Biochemist: What surface does the binder cover, and what are the sequences?

Structural biologist: It covers strands, helices and adjoining loops of a SpoVT-AbrB domain-containing protein from Actinomycetes. All structures and outcomes here are model predictions, untested by experiment.

Target: MTERPTPLFSPPTPQPPPPLTTIDATPKLDDTELLLSTGIVDHSGRAPARKLLHALDWRPGQATTARLRGHAITIGLDPDSPHRIDTRHQVLIPAGLRDLTGIRIGDTVVLLGAPQRQLLIVYPIRALTALLAEPTDRITGLSGSGP

Starting minibinder: MSLEEQFDELSKEYSPAKAIVILGMAIQLAAGKSPQPFWLIMKKIGEENGIPVVEPEFEYENKSKEDAERLAAEALRRIFRERRRR

Predicted structure:
Amino acid sequence: MTERPTPLFSPPTPQPPPPLTTIDATPKLDDTELLLSTGIVDHSGRAPARKLLHALDWRPGQATTARLRGHAITIGLDPDSPHRIDTRHQVLIPAGLRDLTGIRIGDTVVLLGAPQRQLLIVYPIRALTALLAEPTDRITGLSGSGP
Amino acid sequence: MSLEEQFDELSKEYSPAKAIVILGMAIQLAAGKSPQPFWLIMKKIGEENGIPVVEPEFEYENKSKEDAERLAAEALRRIFRERRRR
């Protein structure tokens, strides 16, 4: 798969763009540092993620956006999104994406935090089949670029 | 079969990072909600393999450790025997 262009700075540069994660306030992490958690989707479509958000250095009030990547949902920071991390450190899984992935209110989902990529990944039950079918070292949701 | 043994079996086919995610998902399928007693074991396995496991924020329901391990093992064995659809 070709490397995605870095979105941050306008025109093509003669050198590879810097990784976005190297500028964040979080401690330096290697590419294999991933954090696994679980959460229950509440009646408003939000999942609690306090410890993962702390590791990502994402704070209440920051805006997030979600997109479908394969059978998983990736969540990243996006200042232009109307959806904010709340003071209870919950992240929204938008209803349209819940419908597409079969996530219902009250479901437990597996969460994967990738601090160096600045991503939070939501795995519904149906993503298990995709994980089993992929190459042995690939994790769905991490195969793409950041938001 | 213990969670450690289930992880070892998954690791015959998958990387440790992928094996931990698969095991976590199998536990969720078996338990419906996160059984908190397993997260201490999962955390140990993850630390030994470079994948920190963060304990869940809430408990809504507990199952016995033995029940959840049995159901997770059954879910994994079923998935492996059925393999992908042809």
């Amino acid at each position: 798969m070709t490397e995605r262009p870095t979105p941050l700075f306008s025109p093509p540069t003669p050198q590879p763009p810097p990784p976005l994660t190297t500028i964040d306030a979080t401690p330096k992490l290697d590419d294999t540092e991933l954090l696994l958690s679980t959460g229950i989707v509440d009646h408003s479509g939000r999942a609690p993620a306090r410890k993962l958000l702390h590791a990502l250095d994402w704070r209440p009030g920051q805006a997030t956006t979600a997109r479908l990547r394969g059978h998983a949902i990736t969540i990243g920071l996006d200042p232009d999104s109307p959806h904010r991390i709340d003071t209870r450190h919950q992240v929204l899984i938008p209803a349209g994406l819940r419908d597409l992935t079969g996530i219902r209110i009250g479901d437990t989902v597996v969460l994967l935090g990738a601090p160096q990529r600045q991503l939070l990944i939501v795995y519904p039950i149906r993503a298990l089949t995709a994980l089993l079918a992929e190459p042995t070292d690939r994790i769905t949701g991490l195969s793409g670029s950041g938001p | 079969m213990s969670l450690e043994e289930q992880f070892d079996e998954l690791s015959k086919e998958y990387s440790p990072a992928k094996a931990i995610v698969i095991l976590g998902m199998a536990i969720q399928l078996a338990a419906g909600k996160s059984p908190q007693p397993f997260w201490l074991i999962m955390k140990k396995i993850g630390e030994e393999n470079g994948i920190p496991v963060v304990e869940p924020e809430f408990e809504y329901e507990n199952k016995s450790k033995e029940d959840a391990e049995r159901l997770a093992a059954e879910a994994l064995r079923r998935i492996f025997r059925e393999r992908r659809r042809r």

Biochemist: The first candidate is K18R+I20V+I22S, in the binder's second helix. The start has no reliable pose, so the old contacts are unknown. Is the predicted effect on affinity positive, negative or null?

Structural biologist: Negative, most likely. The pose stays uncertain, leaving no contacts to explain why.

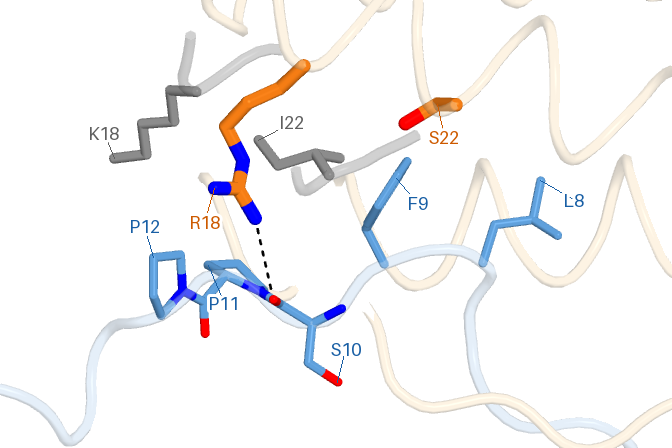
K18R and I22S near target L8 to P12, with old side chains gray, new ones orange and target residues blue. Here and below, any dashes link polar atoms that lie close in one sampled model; the description keeps to bonds found in a majority of the models.

Biochemist: With S15N+K18R, in a loop and that same helix, is binding tightened or loosened?

Structural biologist: Loosened, by the look of the prediction. Again no dependable pose offers a reason.

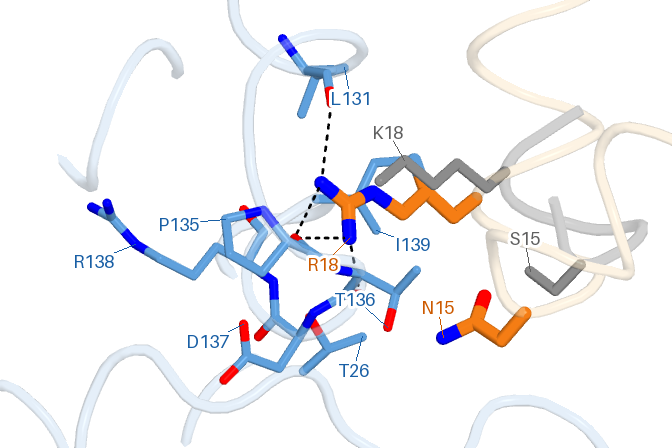
S15N and K18R near target L131 and P135 to I139.

Biochemist: I20L+M25L also alters the second helix. Is predicted binding diminished?

Structural biologist: No, it is greatly enhanced, making this the best design so far. A pose emerges: binder L25 rests against target V110, Y123 and L128, while binder L20 grazes target L36. Leucine, less flexible than methionine, may suit that hydrophobic patch, though neither mutation is isolated.

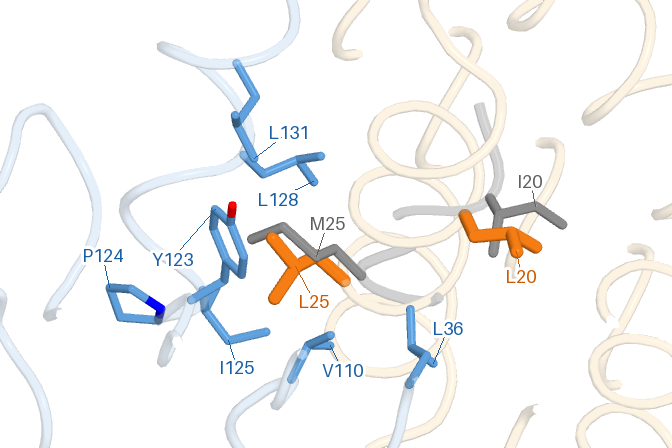
I20L and M25L near target L36, V110, Y123 and L128.

Biochemist: Next is E13Y+Y14F+K18Q. Binder E13 has no steady contact, while Y14 and K18 touch target L132 and L131 respectively and hydrogen-bond to their backbones. Does it lose or gain affinity?

Structural biologist: It is predicted to lose heavily, with no trustworthy pose. Removing the tyrosine hydroxyl and lysine amine may release backbone carbonyls at the end of the target's helix.

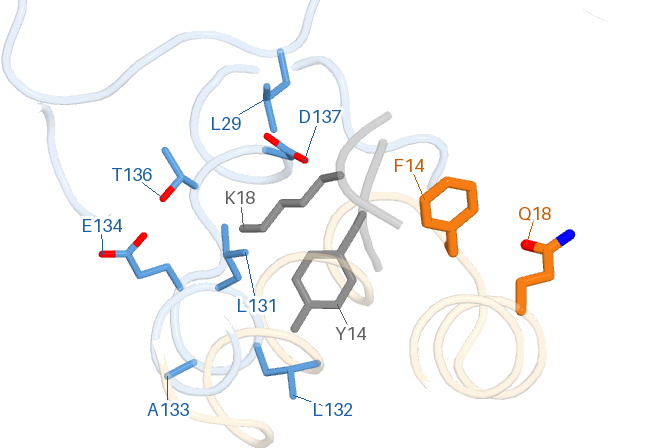
Y14F and K18Q near target L131, L132 and E134.

Biochemist: How does Y14F+W39Y rate? Binder Y14 holds target L132, and W39, in the first strand, lies on target L36 and T38.

Structural biologist: Negative, in the model. Binder F14 still touches target L132 but cannot make the hydrogen bond, and the smaller Y39 only brushes target T38. Either loss could matter.

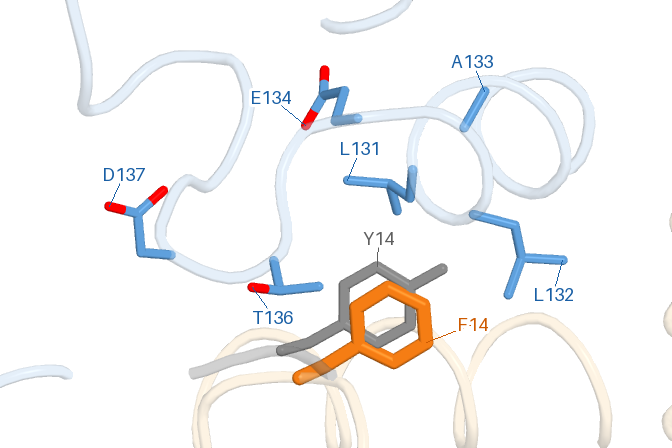
Y14F near target L131, L132 and T136.

Biochemist: Y14F+E57V changes that tyrosine and a second-strand glutamate salt-bridged to target R50. Tighter or looser?

Structural biologist: Much looser, the prediction says, and the pose becomes unreliable. Neither replacement can make its predecessor's polar interaction, which plausibly explains it.

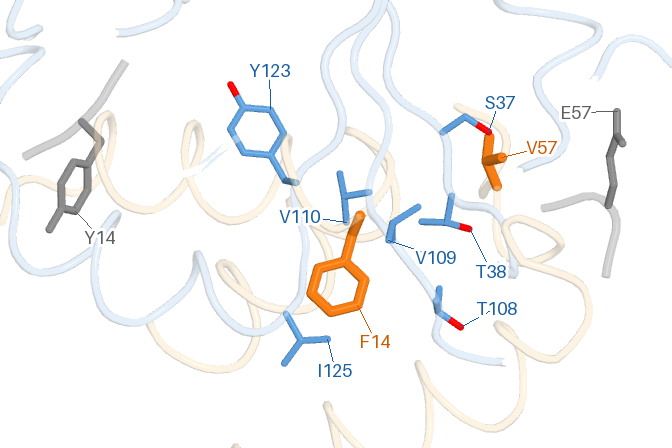
Y14F and E57V, with target S37, T38, V110 and Y123.

Biochemist: In L29E+W39Y+L40F, binder L29 touches target I125, W39 touches target L36 and T38, and L40 has no steady partner. Is binding diminished?

Structural biologist: No, predicted binding is enhanced, and all three carry forward. Binder E29 keeps target I125, presumably through its methylenes, while Y39 and F40 make no lasting contact. Elsewhere binder Y14, L25 and Q28 gain target T136, A127 and T38, respectively, though other contacts go. The benefit may be indirect, and no single mutation can claim it.

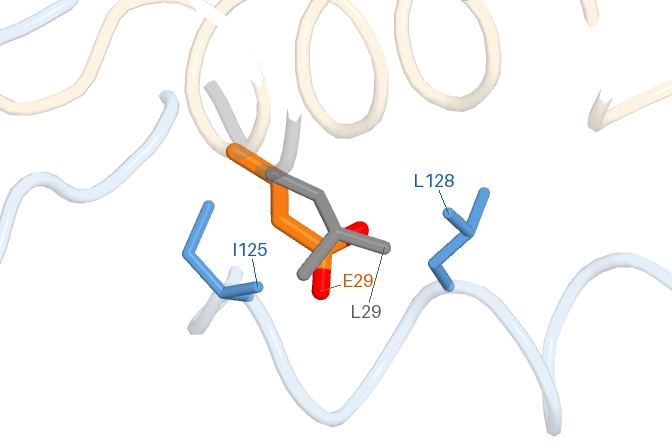
L29E near target I125 and L128.

Biochemist: In Q28R+K33F+F58W, the binder's helical Q28 meets target T38 and T108, its loop residue K33 meets target G106, and its F58 skims target I40. Loss or gain?

Structural biologist: A large predicted loss, with no convincing pose. All three side chains grow, so crowding is possible.

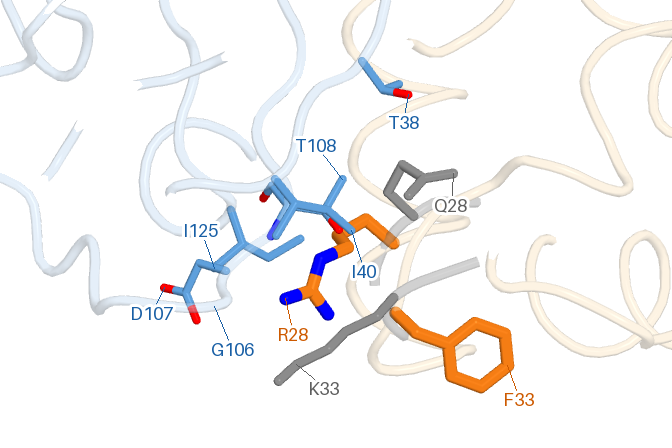
Q28R and K33F near target T38, G106 and T108.

Biochemist: How would you rate F38L? This first-strand ring covers target L36, S37, T38 and V110.

Structural biologist: Strongly negative, most likely. Of those partners, the leucine keeps only target T38. A broad, flat ring seems to span this strand surface in a way leucine cannot.

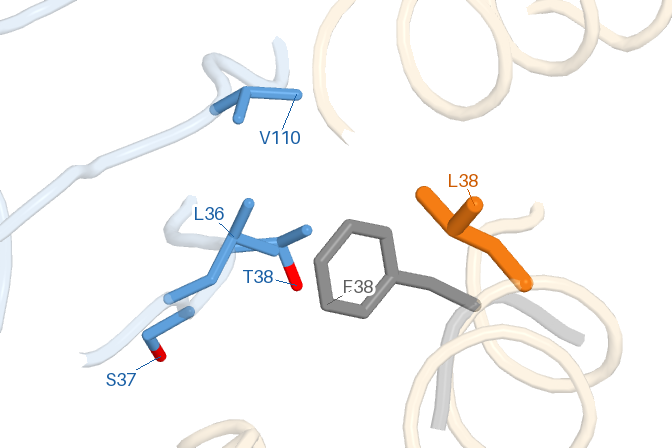
F38L near target L36, S37, T38 and V110.

Biochemist: P52I+P56H replaces second-strand prolines. Binder P52 makes a backbone hydrogen bond with target L36, and P56 touches target T38. Is binding tightened or loosened?

Structural biologist: Loosened, as modelled. The pose shifts and neither new residue keeps steady contact. The prolines may have shaped that strand for pairing.

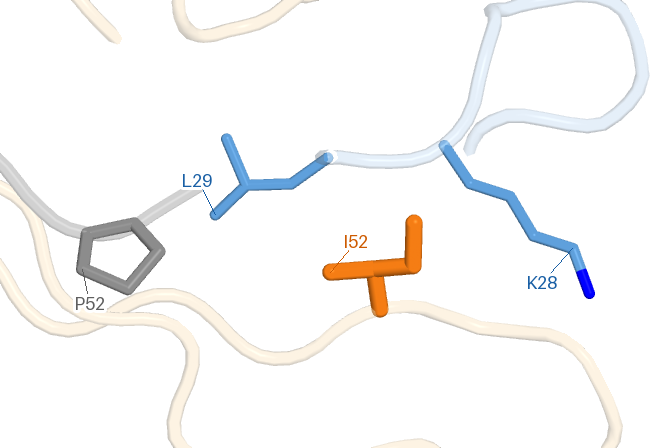
P52I near target K28 and L29.

Biochemist: Take Y14T+L25I. Binder Y14 bonds to target L132 and touches T136, while binder L25 sits among target V110, Y123, I125, A127 and L128. Is binding diminished?

Structural biologist: Yes, sharply, in the prediction, and no clear pose survives. Threonine probably lacks tyrosine's reach, and beta-branched isoleucine may fit the helix and patch less well.

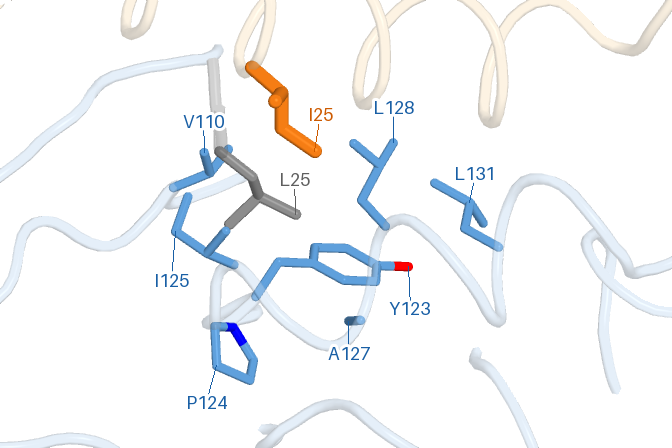
L25I near target V110, Y123, I125 and L128.

Biochemist: K33M changes the loop lysine beside target G106. Does affinity fall or rise?

Structural biologist: It is expected to fall. The methionine merely grazes target T108, and binder L25 and F38 each lose a partner. Lysine's charge may suit this polar edge better.

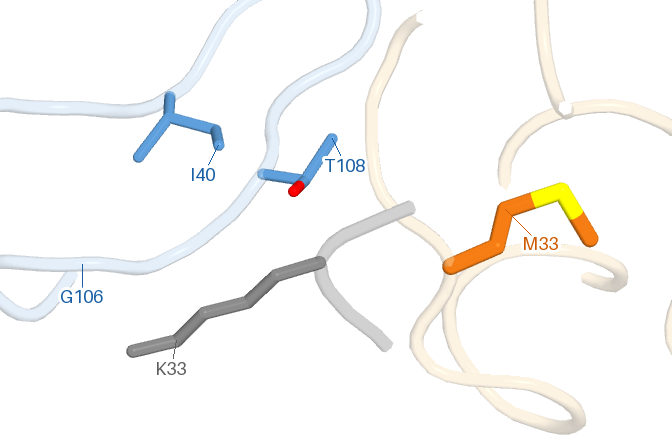
K33M near target I40, G106 and T108.

Biochemist: V21P changes a second-helix residue lying against target Y123 and I139. Positive, negative or null?

Structural biologist: Null, most likely, so valine stays. Proline keeps target Y123 but not I139, and binder K18 loses backbone hydrogen bonds while binder I79 gains target T129 and L132. Those changes may offset each other.

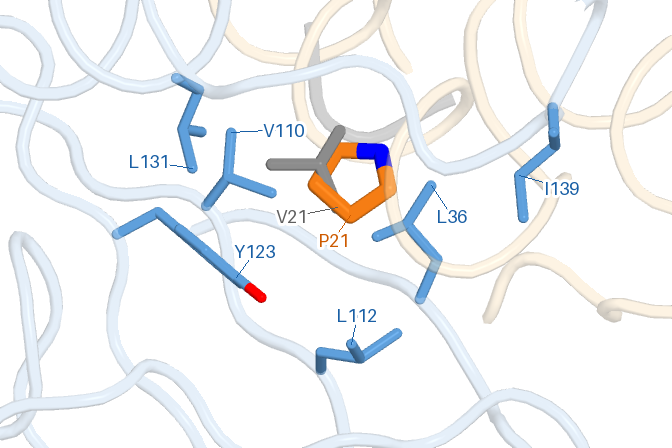
V21P near target Y123, L131 and I139.

Biochemist: With Q28F+M42F, where binder Q28 meets target T38 and T108 and binder M42 just reaches target L36, does binding tighten or loosen?

Structural biologist: It loosens greatly in the model, leaving the pose uncertain. Both candidates that enlarge binder Q28 fare badly, suggesting limited room, but both include other mutations.

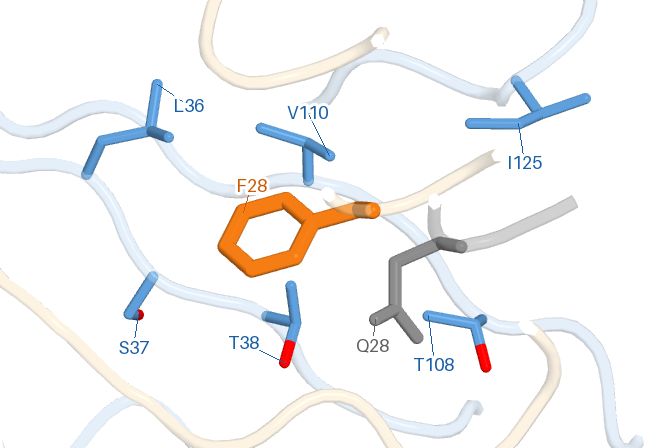
Q28F near target T38, T108 and I125.

Biochemist: I41R changes a first-strand residue with no steady target contact. Is binding diminished?

Structural biologist: No, it is predicted to be enhanced, giving a new best design so far. The arginine lies against target L35 and the pose shifts, with binder F40 now hydrogen-bonded backbone to backbone with target L36. Arginine's long stem can pack while its charge stays in water, which may favor this strand alignment.

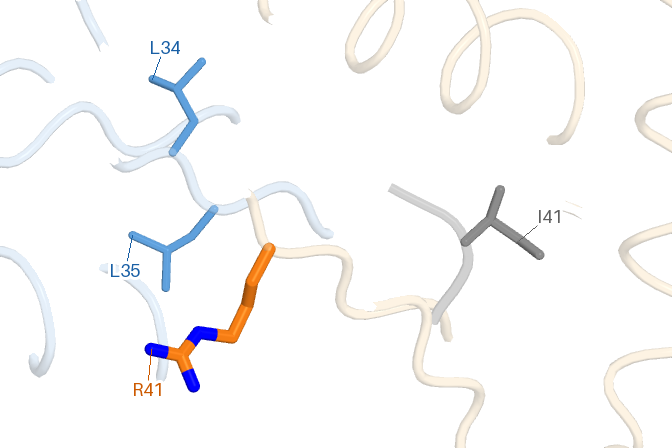
I41R near target L34 and L35.

Biochemist: In L20F+V21H+E29K, binder L20 touches target L36, V21 touches target L112, Y123 and I139, and E29 touches target I125. Loss or gain?

Structural biologist: A large computed loss, without a credible pose. Extra bulk, a polar ring in a hydrophobic site or the charge reversal could each contribute.

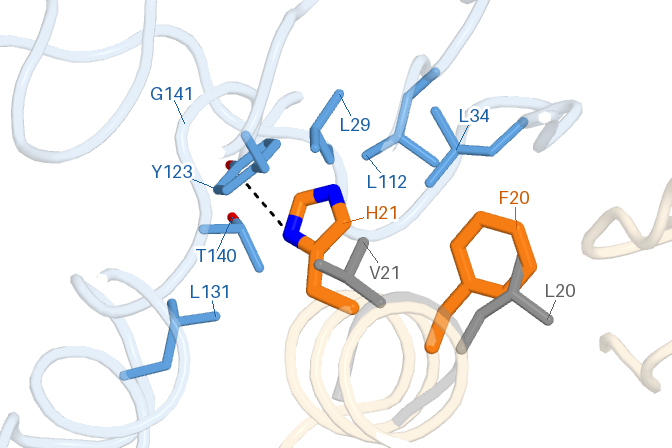
L20F and V21H near target L34, L112 and Y123.

Biochemist: And F40L+N49V? Binder F40 both packs against and pairs with target L36, while N49, in a loop, has no steady partner. How does it rate?

Structural biologist: Strongly negative, by prediction. The pose shifts, and neither replacement holds the target. The ring may stabilize the strand pairing, although a loop effect from N49V cannot be excluded.

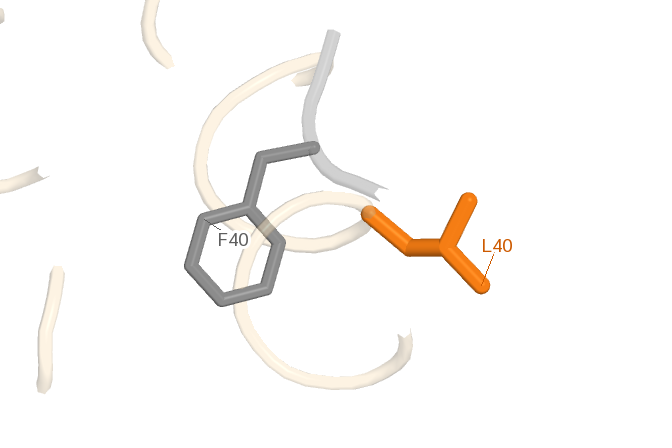
F40L, with no target residue close enough to be drawn.

Biochemist: Which design is best overall?

Structural biologist: The one carrying I20L+M25L+L29E+W39Y+L40F+I41R. It has a confidently modelled interface and is predicted to bind far better than the start.

Final minibinder: MSLEEQFDELSKEYSPAKALVILGLAIQEAAGKSPQPFYFRMKKIGEENGIPVVEPEFEYENKSKEDAERLAAEALRRIFRERRRR

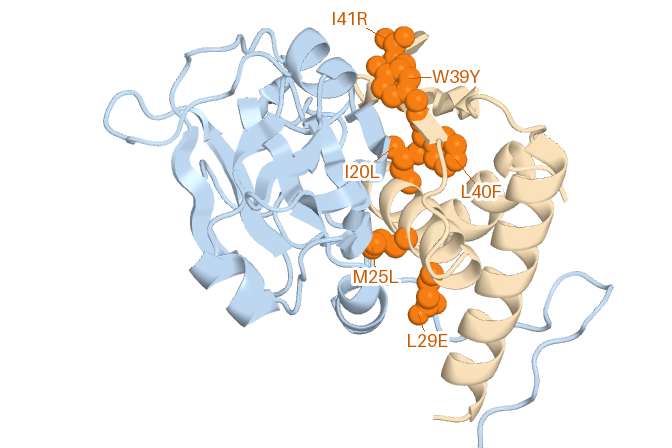
The final complex, with the target pale blue, the binder pale orange and side chains that differ from the start as orange spheres.

Biochemist: So what does this target want from a binder?

Structural biologist: The predictions favor a helix on its hydrophobic patch and a strand paired with its own. On the helix, they favor aliphatic side chains at binder L20, V21, I22 and L25, covering target L36, V110, L112, Y123, L128 and L132. Beside these, binder Y14 offers a ring to target L132 and T136, and binder K18 donates hydrogen bonds to the target backbone around L131 to R138.

Along the strand, binder F40, M42 and K44 pair with target L36, L34 and T32. Aromatic rings are favored at binder 38 and probably 40, and arginine over isoleucine at 41. At the edges, binder Y39 reaches target L35, K51 and L52, and binder E61 makes a salt bridge with target K51.

The clearest things to avoid are leucine at binder 38 and methionine at 33, each tried alone. Combined mutations also argue, less firmly, against replacing binder Y14, K18 or L25, or adding bulk at 20, 21 or 28.